# Designing a minibinder against a bacterial four helix bundle protein

Target, a four helix bundle protein from bacteria: MAVVHFYFALPNSTIAQVLGKQVLRSATSVGKHYREACRAKSSADFVSKLEGGLQKLDETGYWLELLQDAEIANADRIKPLAVETNELLSIFVSVVKSVKFPARA

Starting binder: SSFKEVIEKMAKLLLDQVKKRDESGESVLAQAHLMEYPADPAVMQGVSEELKKEIKKQLEKILEQAKKKGDKEAIEIAERRLKELQ

Modelled complex:
Amino acid sequence: MAVVHFYFALPNSTIAQVLGKQVLRSATSVGKHYREACRAKSSADFVSKLEGGLQKLDETGYWLELLQDAEIANADRIKPLAVETNELLSIFVSVVKSVKFPARA
Amino acid sequence: SSFKEVIEKMAKLLLDQVKKRDESGESVLAQAHLMEYPADPAVMQGVSEELKKEIKKQLEKILEQAKKKGDKEAIEIAERRLKELQ
Repeated sequence: MAVVHFYFALPNSTIAQVLGKQVLRSATSVGKHYREACRAKSSADFVSKLEGGLQKLDETGYWLELLQDAEIANADRIKPLAVETNELLSIFVSVVKSVKFPARA
Repeated sequence: SSFKEVIEKMAKLLLDQVKKRDESGESVLAQAHLMEYPADPAVMQGVSEELKKEIKKQLEKILEQAKKKGDKEAIEIAERRLKELQ
């Protein structure tokens, strides 16, 4: 979880701490939803949990954009997290779609 | 071909993303962090033996690269995950 190390590197300003806590909360929630999805007992439970992870990935991306736009955090520290967030989002969308809309003749 | 196939597909997609980062020369630390998804214990218990071998092989490759670069955090992550796969 790279986000924990990212959070501890943020400045102590009020804005950095508020936005940084939002990133930390949403990004760690992605991990929780992923673990729950991997342990699901049914396809419906899996989709429900993974969609929760998707929502938190979208939130994480938003908070990272705010941190970058406000020039609070170093772009070199934000960009790897933003790239990872987008990659996981794309994968989770693809997996959810394959469960909801399986390819069938 | 139901829920277990979905887990297998998800793990393969995540592993393929790590391999793309490897091929592009991306940070070995970033690769190590991303590997925590396909190497999750619940995923490893549910995937085929062939995919387990691929995940282990990629972790070993990341560990070798991390040692060459002296990236202590990436070394720790990769070694911990490989130990869990014993």

Every structure and every statement about binding here comes from computational prediction, not measurement.

## Binder helix 1 and the target's F46 patch

The first mutant combined F3Y, M10I and E36D. In the binder, F3 had rested on target A40 and F46, M10 on target Y34, F46, L50 and V95, and E36 had grazed target M1. Modelled with the target, this variant was seemingly a far weaker binder, with no reliable placement. Branched isoleucine may have fitted methionine's hydrophobic site poorly, but no mutation was isolated.

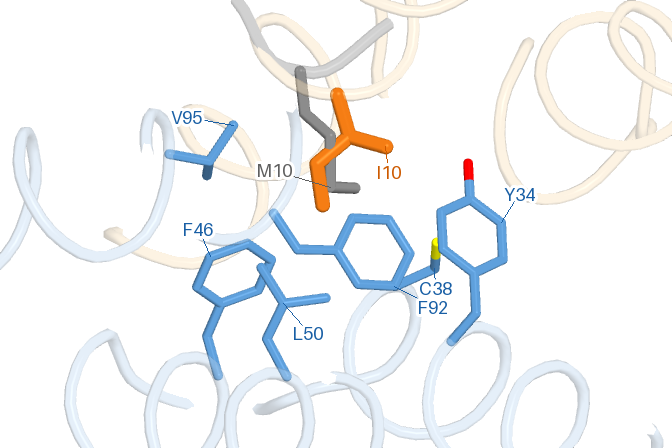
M10I overlaid on the parent's pose near target Y34, F46, L50 and V95, with the old side chain gray, the new one orange and target residues blue. The close-ups each come from a single predicted structure, whose polar contacts are dashed; the text follows the consensus of the predictions, so the two can differ.

Next came R21T, D40E and V43I. R21 had formed a salt bridge with target E87, D40 had done so with target R35 and R39, and V43 had touched target Y34 and C38. Predicted binding suffered badly, and no convincing complex emerged. The larger residues at 40 and 43 may have crowded the surface around target Y34.

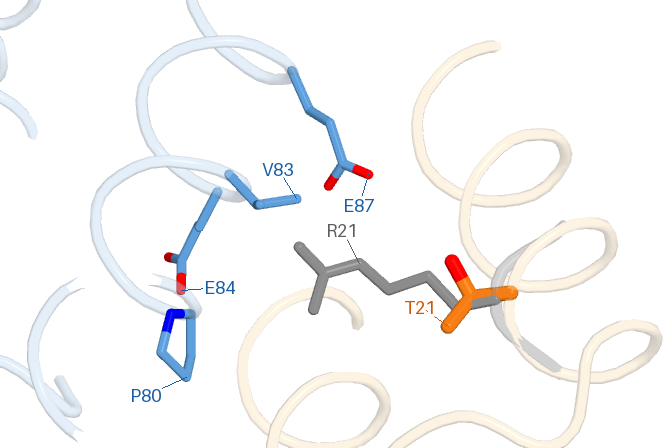
R21T overlaid on the parent's pose near target V83, E84 and E87.

I7V shortened a helix 1 residue that lay against target F46. It left the binder much weaker in the prediction, without a dependable pose. Losing a single methyl group hardly explained so much, and perhaps the starting interface was marginal.

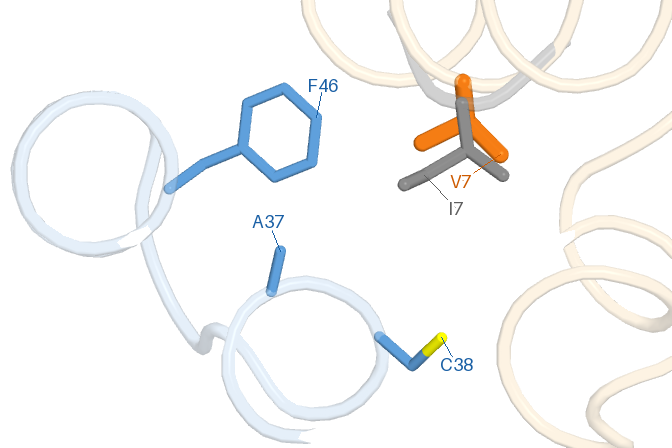
I7V beside target A37, C38 and F46.

F3H, L13K and H33R replaced residues touching target A40 and F46, I91, and M1 and A2, respectively. The modelled variant appeared to bind more weakly. H3 hydrogen-bonded to the backbone of target A40 but left F46, K13 kept target I91 and bonded to S94, and R33 retained only target A2. Binder E73 also lost its hydrogen bond to target H5. These losses may have outweighed the new bonds.

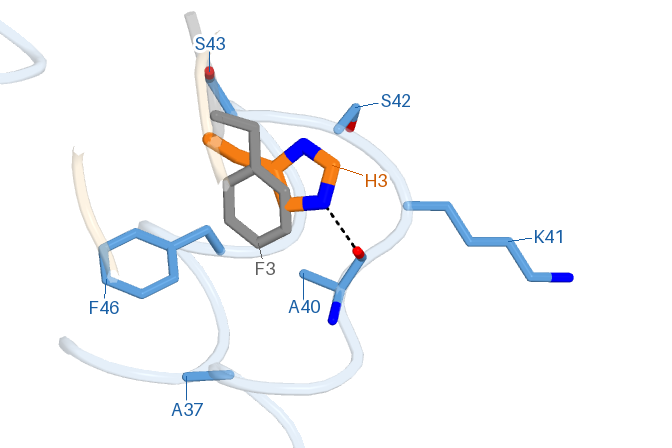
F3H beside target A40, K41, S42 and F46.

Another mutant joined F3H to V6A and H33S. F3 and V6 had shared target F46, V6 had also reached V99, and H33 had lain on target M1 and A2. Predicted binding improved, and this became the parent sequence, the best so far and the base for further mutations. H3 bonded to the target's A40 backbone while touching K41, S42, S43 and F46. A6 kept target F46, S33 hydrogen-bonded to target E84, and M10 gained target F92. Smaller side chains may have let the binder settle closer, though the credit belonged to the set.

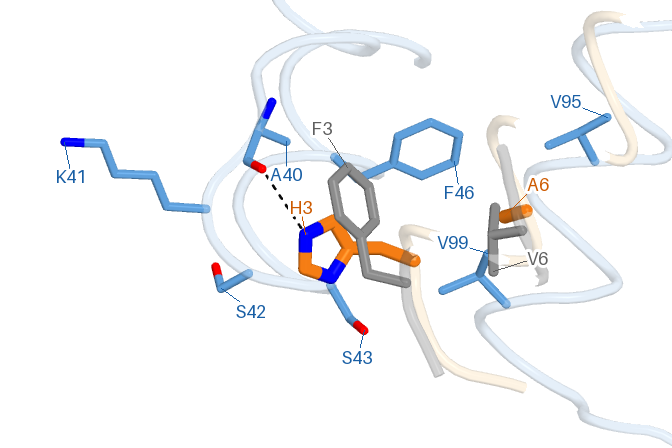
F3H and V6A near target A40, S43, F46 and V99.

## Binder helix 2 and the target's E84 and L88

L13M, L34V and E73A altered residues resting on target I91, L88 and H5, respectively. They left the binder weaker in the model. M13 and A73 kept their partners, but V34 touched target E84 instead of L88, and binder Q17 lost its hydrogen bond to target E87. Valine was plausibly too short to maintain the hydrophobic contact.

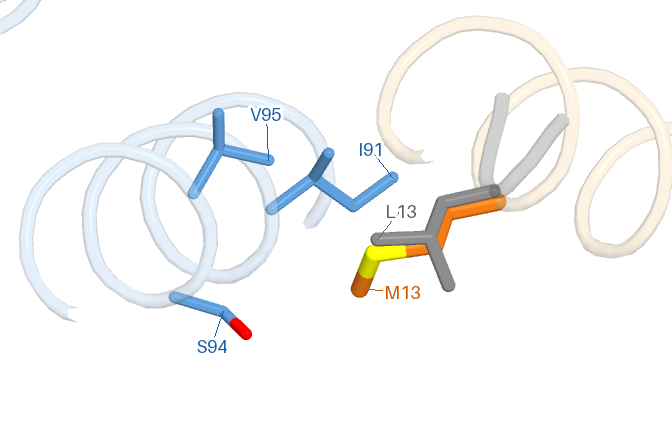
L13M beside target I91, S94 and V95.

S33N, L34M and I77Q changed the serine bonded to target E84, the leucine on target L88 and an isoleucine on target M1. In the modelled complex, the variant seemed a weaker binder. N33 and Q77 found no stable partners, M34 only brushed target E87 and L88, and binder E36 let go of target M1. Loosening at both helix 2 and helix 5 was the likely cost.

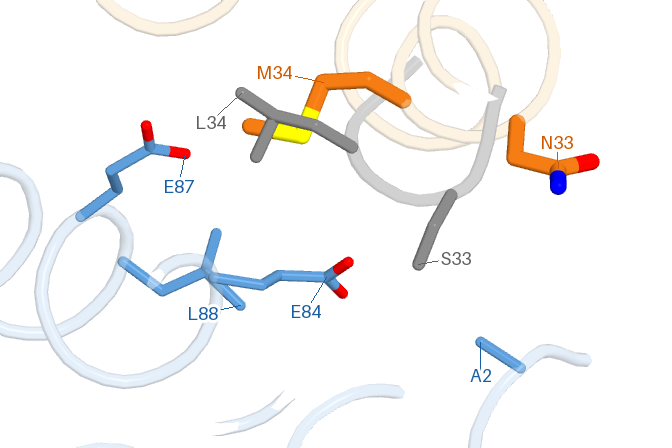
L34M and S33N near target A2, E84 and L88.

I7V was then tested in the current parent sequence, where I7 touched target C38 and F46. Predicted binding was essentially unaffected, and the mutation was not kept. V7 held both contacts, and binder S2 gained a hydrogen bond to target S43. The substitution that had undone the starting design was now tolerated, perhaps because the surrounding interface was firmer.

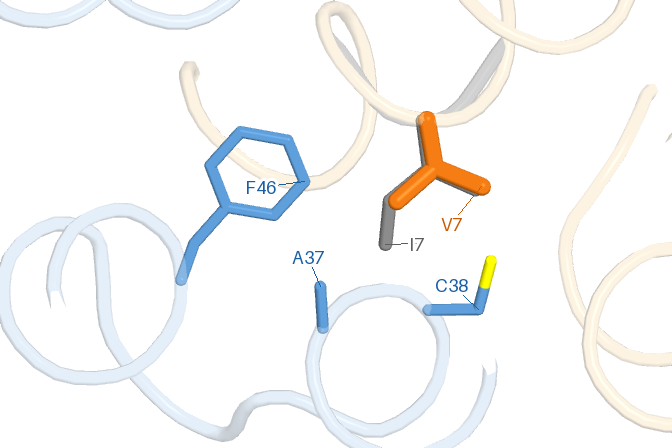
I7V beside target A37, C38 and F46.

M10F, L34Y and E76H followed. M10 had sat among target Y34, F46, L50, F92 and V95, L34 had touched target L88, and E76 had hydrogen-bonded to target H5. The mutations left a far weaker predicted binder that could not be placed reliably. Rigid rings may have overfilled sites that accommodated methionine and leucine.

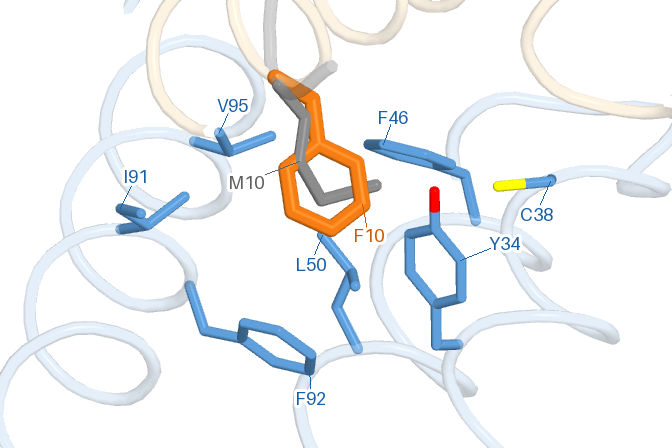
M10F among target Y34, F46, L50, F92 and V95.

L34M alone tested the leucine against target L88. The modelled variant looked like a weaker binder. M34 still touched L88 and added target E84, but elsewhere binder E76 lost its bond to target H5, and D40 its packing against target R35. Leucine's shape, beyond its hydrophobicity, probably helped position the binder, consistent with the valine and tyrosine mutants.

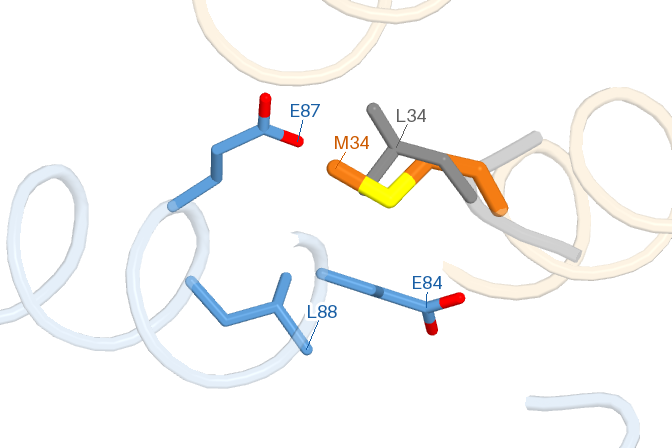
L34M beside target E84, E87 and L88.

## Binder helix 1 along the target's I91

L13K by itself replaced the leucine lying on target I91. Binding was predicted to improve, and the mutant became the parent sequence. K13 still touched I91, while binder S2 gained a hydrogen bond to target S43 and E73 a salt bridge with target R77. Lysine can pack with its carbon chain while exposing its charge to water, which may have suited this site. Its earlier appearance in a weaker mutant had been confounded by other mutations.

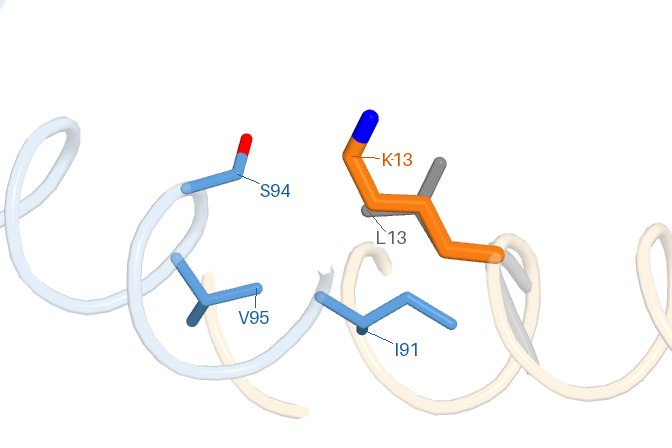
L13K beside target I91, S94 and V95.

I7V was next combined with R21Y and R80K. I7 had touched target C38 and F46, R21 had paired with target E87, and R80 had skimmed target M1. The trio left the binder stronger in the prediction and was carried forward. V7 kept its contacts, Y21 lightly touched target V83, E84 and E87, and K80 had no lasting partner. Binder Y37 gained a hydrogen bond to the target's M1 backbone, although S2 and Q17 lost theirs to the target. The contacts did not clearly explain the gain, but the R21 salt bridge was evidently dispensable here.

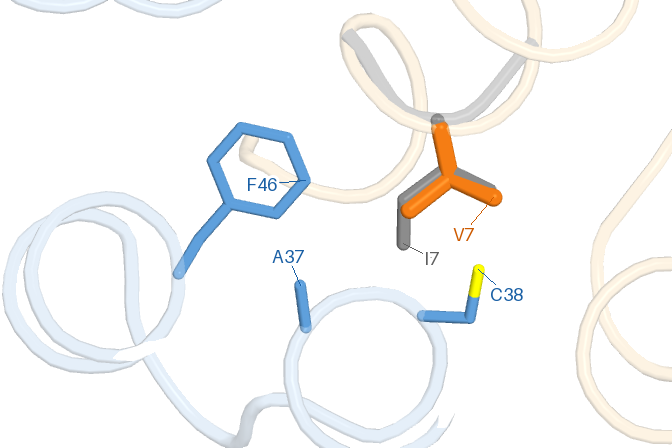
I7V beside target A37, C38 and F46.

S2G, L14K and E76T altered a marginal contact with target S43, a leucine against target Y34 and I91, and the hydrogen bond to target H5. This variant was seemingly a much weaker binder, and modelling found no trustworthy pose. Unlike position 13, position 14 may have been too enclosed for a charge, though the other mutations could have contributed.

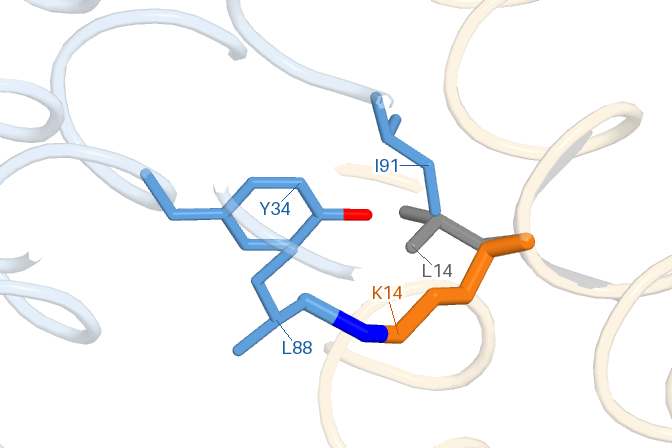
L14K near target Y34, L88 and I91.

M10F, Q17L and E36F changed the methionine in the target's hydrophobic patch, the glutamine on target E87 and the glutamate bonded to the target's M1 backbone. Computed binding suffered severely, with no settled complex. Phenylalanine may again have been too bulky at 10, and at 36 it could not supply a side-chain hydrogen bond.

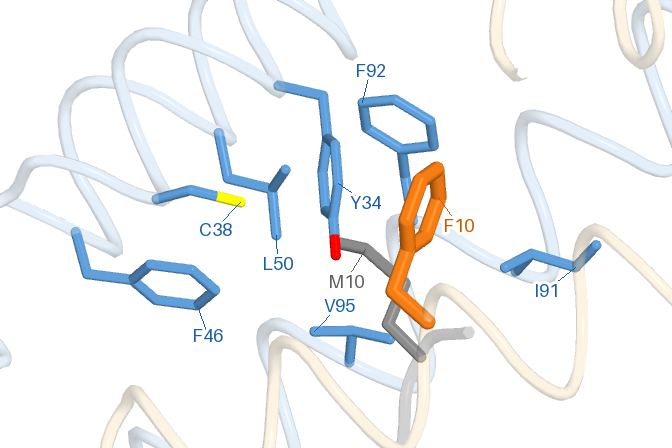
M10F among target Y34, F46, L50, F92 and V95.

## The flanks of the interface

I77E put a charge on helix 5, where isoleucine had only grazed target A2. It left an about equally good predicted binder and was not retained. E77 made faint contact with target A2 and H5, suggesting that this position contributed little in this parent sequence.

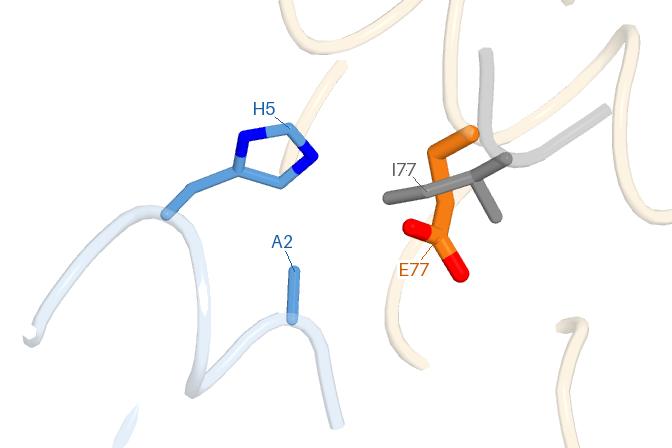
I77E near target A2 and H5.

A6Q enlarged the alanine against target F46. The modelled variant appeared far weaker and had no credible placement. Since both valine and alanine had been accommodated, glutamine was probably too long or too polar for this spot.

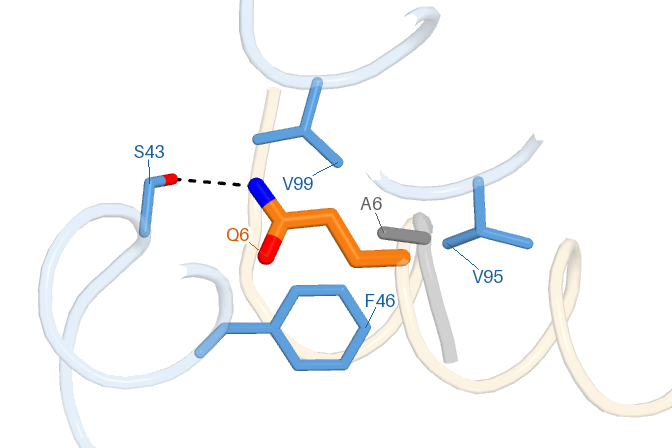
A6Q near target S43, F46, V95 and V99.

Y21R, L29M and P38S changed residues in slight contact with the target: Y21 with V83, E84 and E87, L29 with A2 and R77, and P38 with Y34. Predicted binding fell sharply, and the pose became uncertain. Such light contacts did not explain the result, although replacing proline may have altered the shape of helix 2.

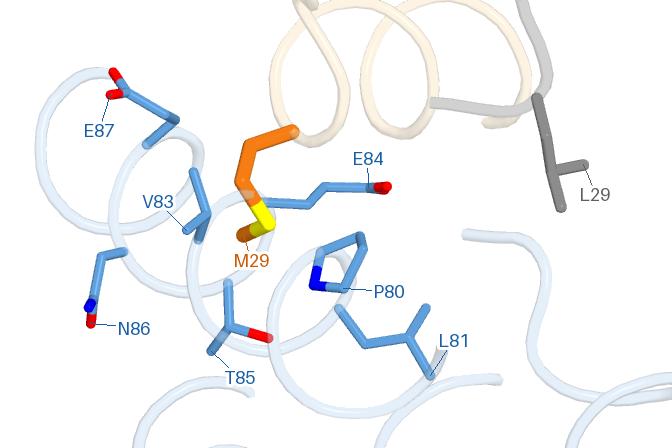
L29M overlaid on the parent's pose near target P80, L81 and E84.

K13F, L14A and A42E replaced the pair on target I91, of which L14 also touched Y34, and an alanine against target R35 and R39. They left the binder much weaker by prediction, lacking a reliable pose. A14 probably removed useful hydrophobic packing, and any attraction between E42 and the target's arginines did not rescue the set.

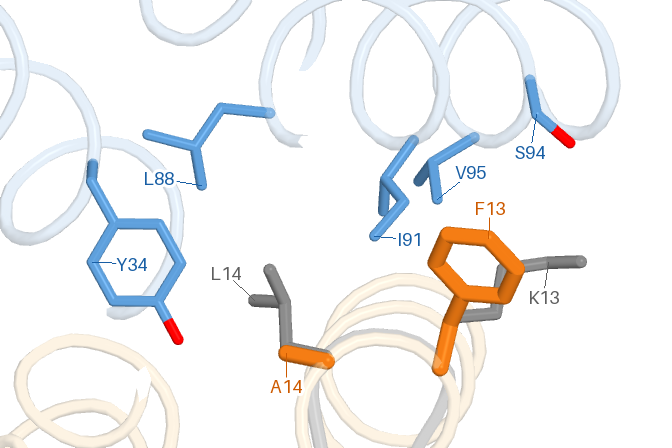
K13F and L14A overlaid on the parent's pose near target Y34, L88 and I91.

H3T, E36I and Y37V each replaced a residue hydrogen-bonded to the target's backbone, H3 at A40 and the others at M1. H3 had also touched target F46, and Y37 target Y34 and L88. The variant seemed a far weaker binder, with no convincing model of the complex. Shorter, branched side chains probably could not reproduce those bonds and ring contacts.

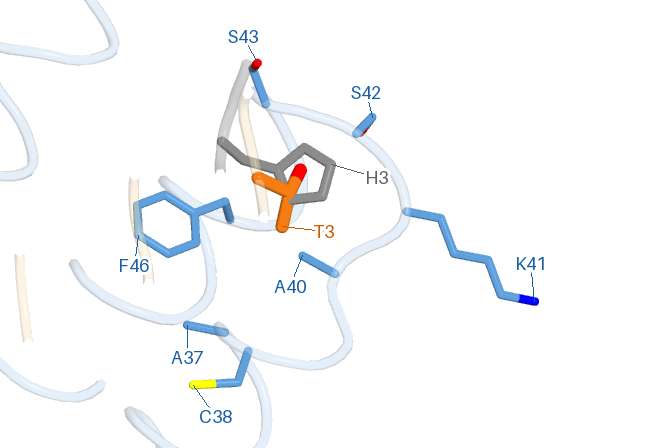
H3T beside target A40, K41, S42, S43 and F46.

## The interface as a whole

The best design carried F3H, V6A, I7V, L13K, R21Y, H33S and R80K. It was predicted to bind far better than the start, with a confidently modelled interface.

Final binder: SSHKEAVEKMAKKLLDQVKKYDESGESVLAQASLMEYPADPAVMQGVSEELKKEIKKQLEKILEQAKKKGDKEAIEIAEKRLKELQ

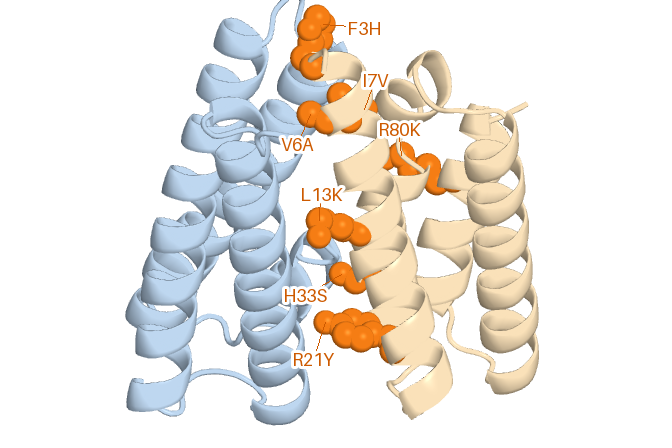
The final complex, with the target pale blue, the binder pale orange and side chains that differ from the start as orange spheres.

The predictions favored a closely fitted hydrophobic center: binder M10 among target Y34, F46, L50, F92 and V95, small A6 and V7 against target F46, L14 on target Y34 and I91, and L34 on target L88. Binder Y37 and V43 also covered target Y34.

Around that center they favored polar side chains: H3 bonded to the target's A40 backbone, K13 across target I91, and S33 bonded to target E84. Binder E36 and Y37 held the target's M1 backbone, while D40, E73 and E76 paired with target R35, R77 and H5, respectively.

Single mutations argued against glutamine at binder position 6 and methionine at 34, and showed that valine at 7 depended on its surroundings. Combined mutations suggested, less firmly, avoiding rings or branching at 10, charge or truncation at 14, and the loss of hydrogen-bonding side chains at 3, 36 and 37.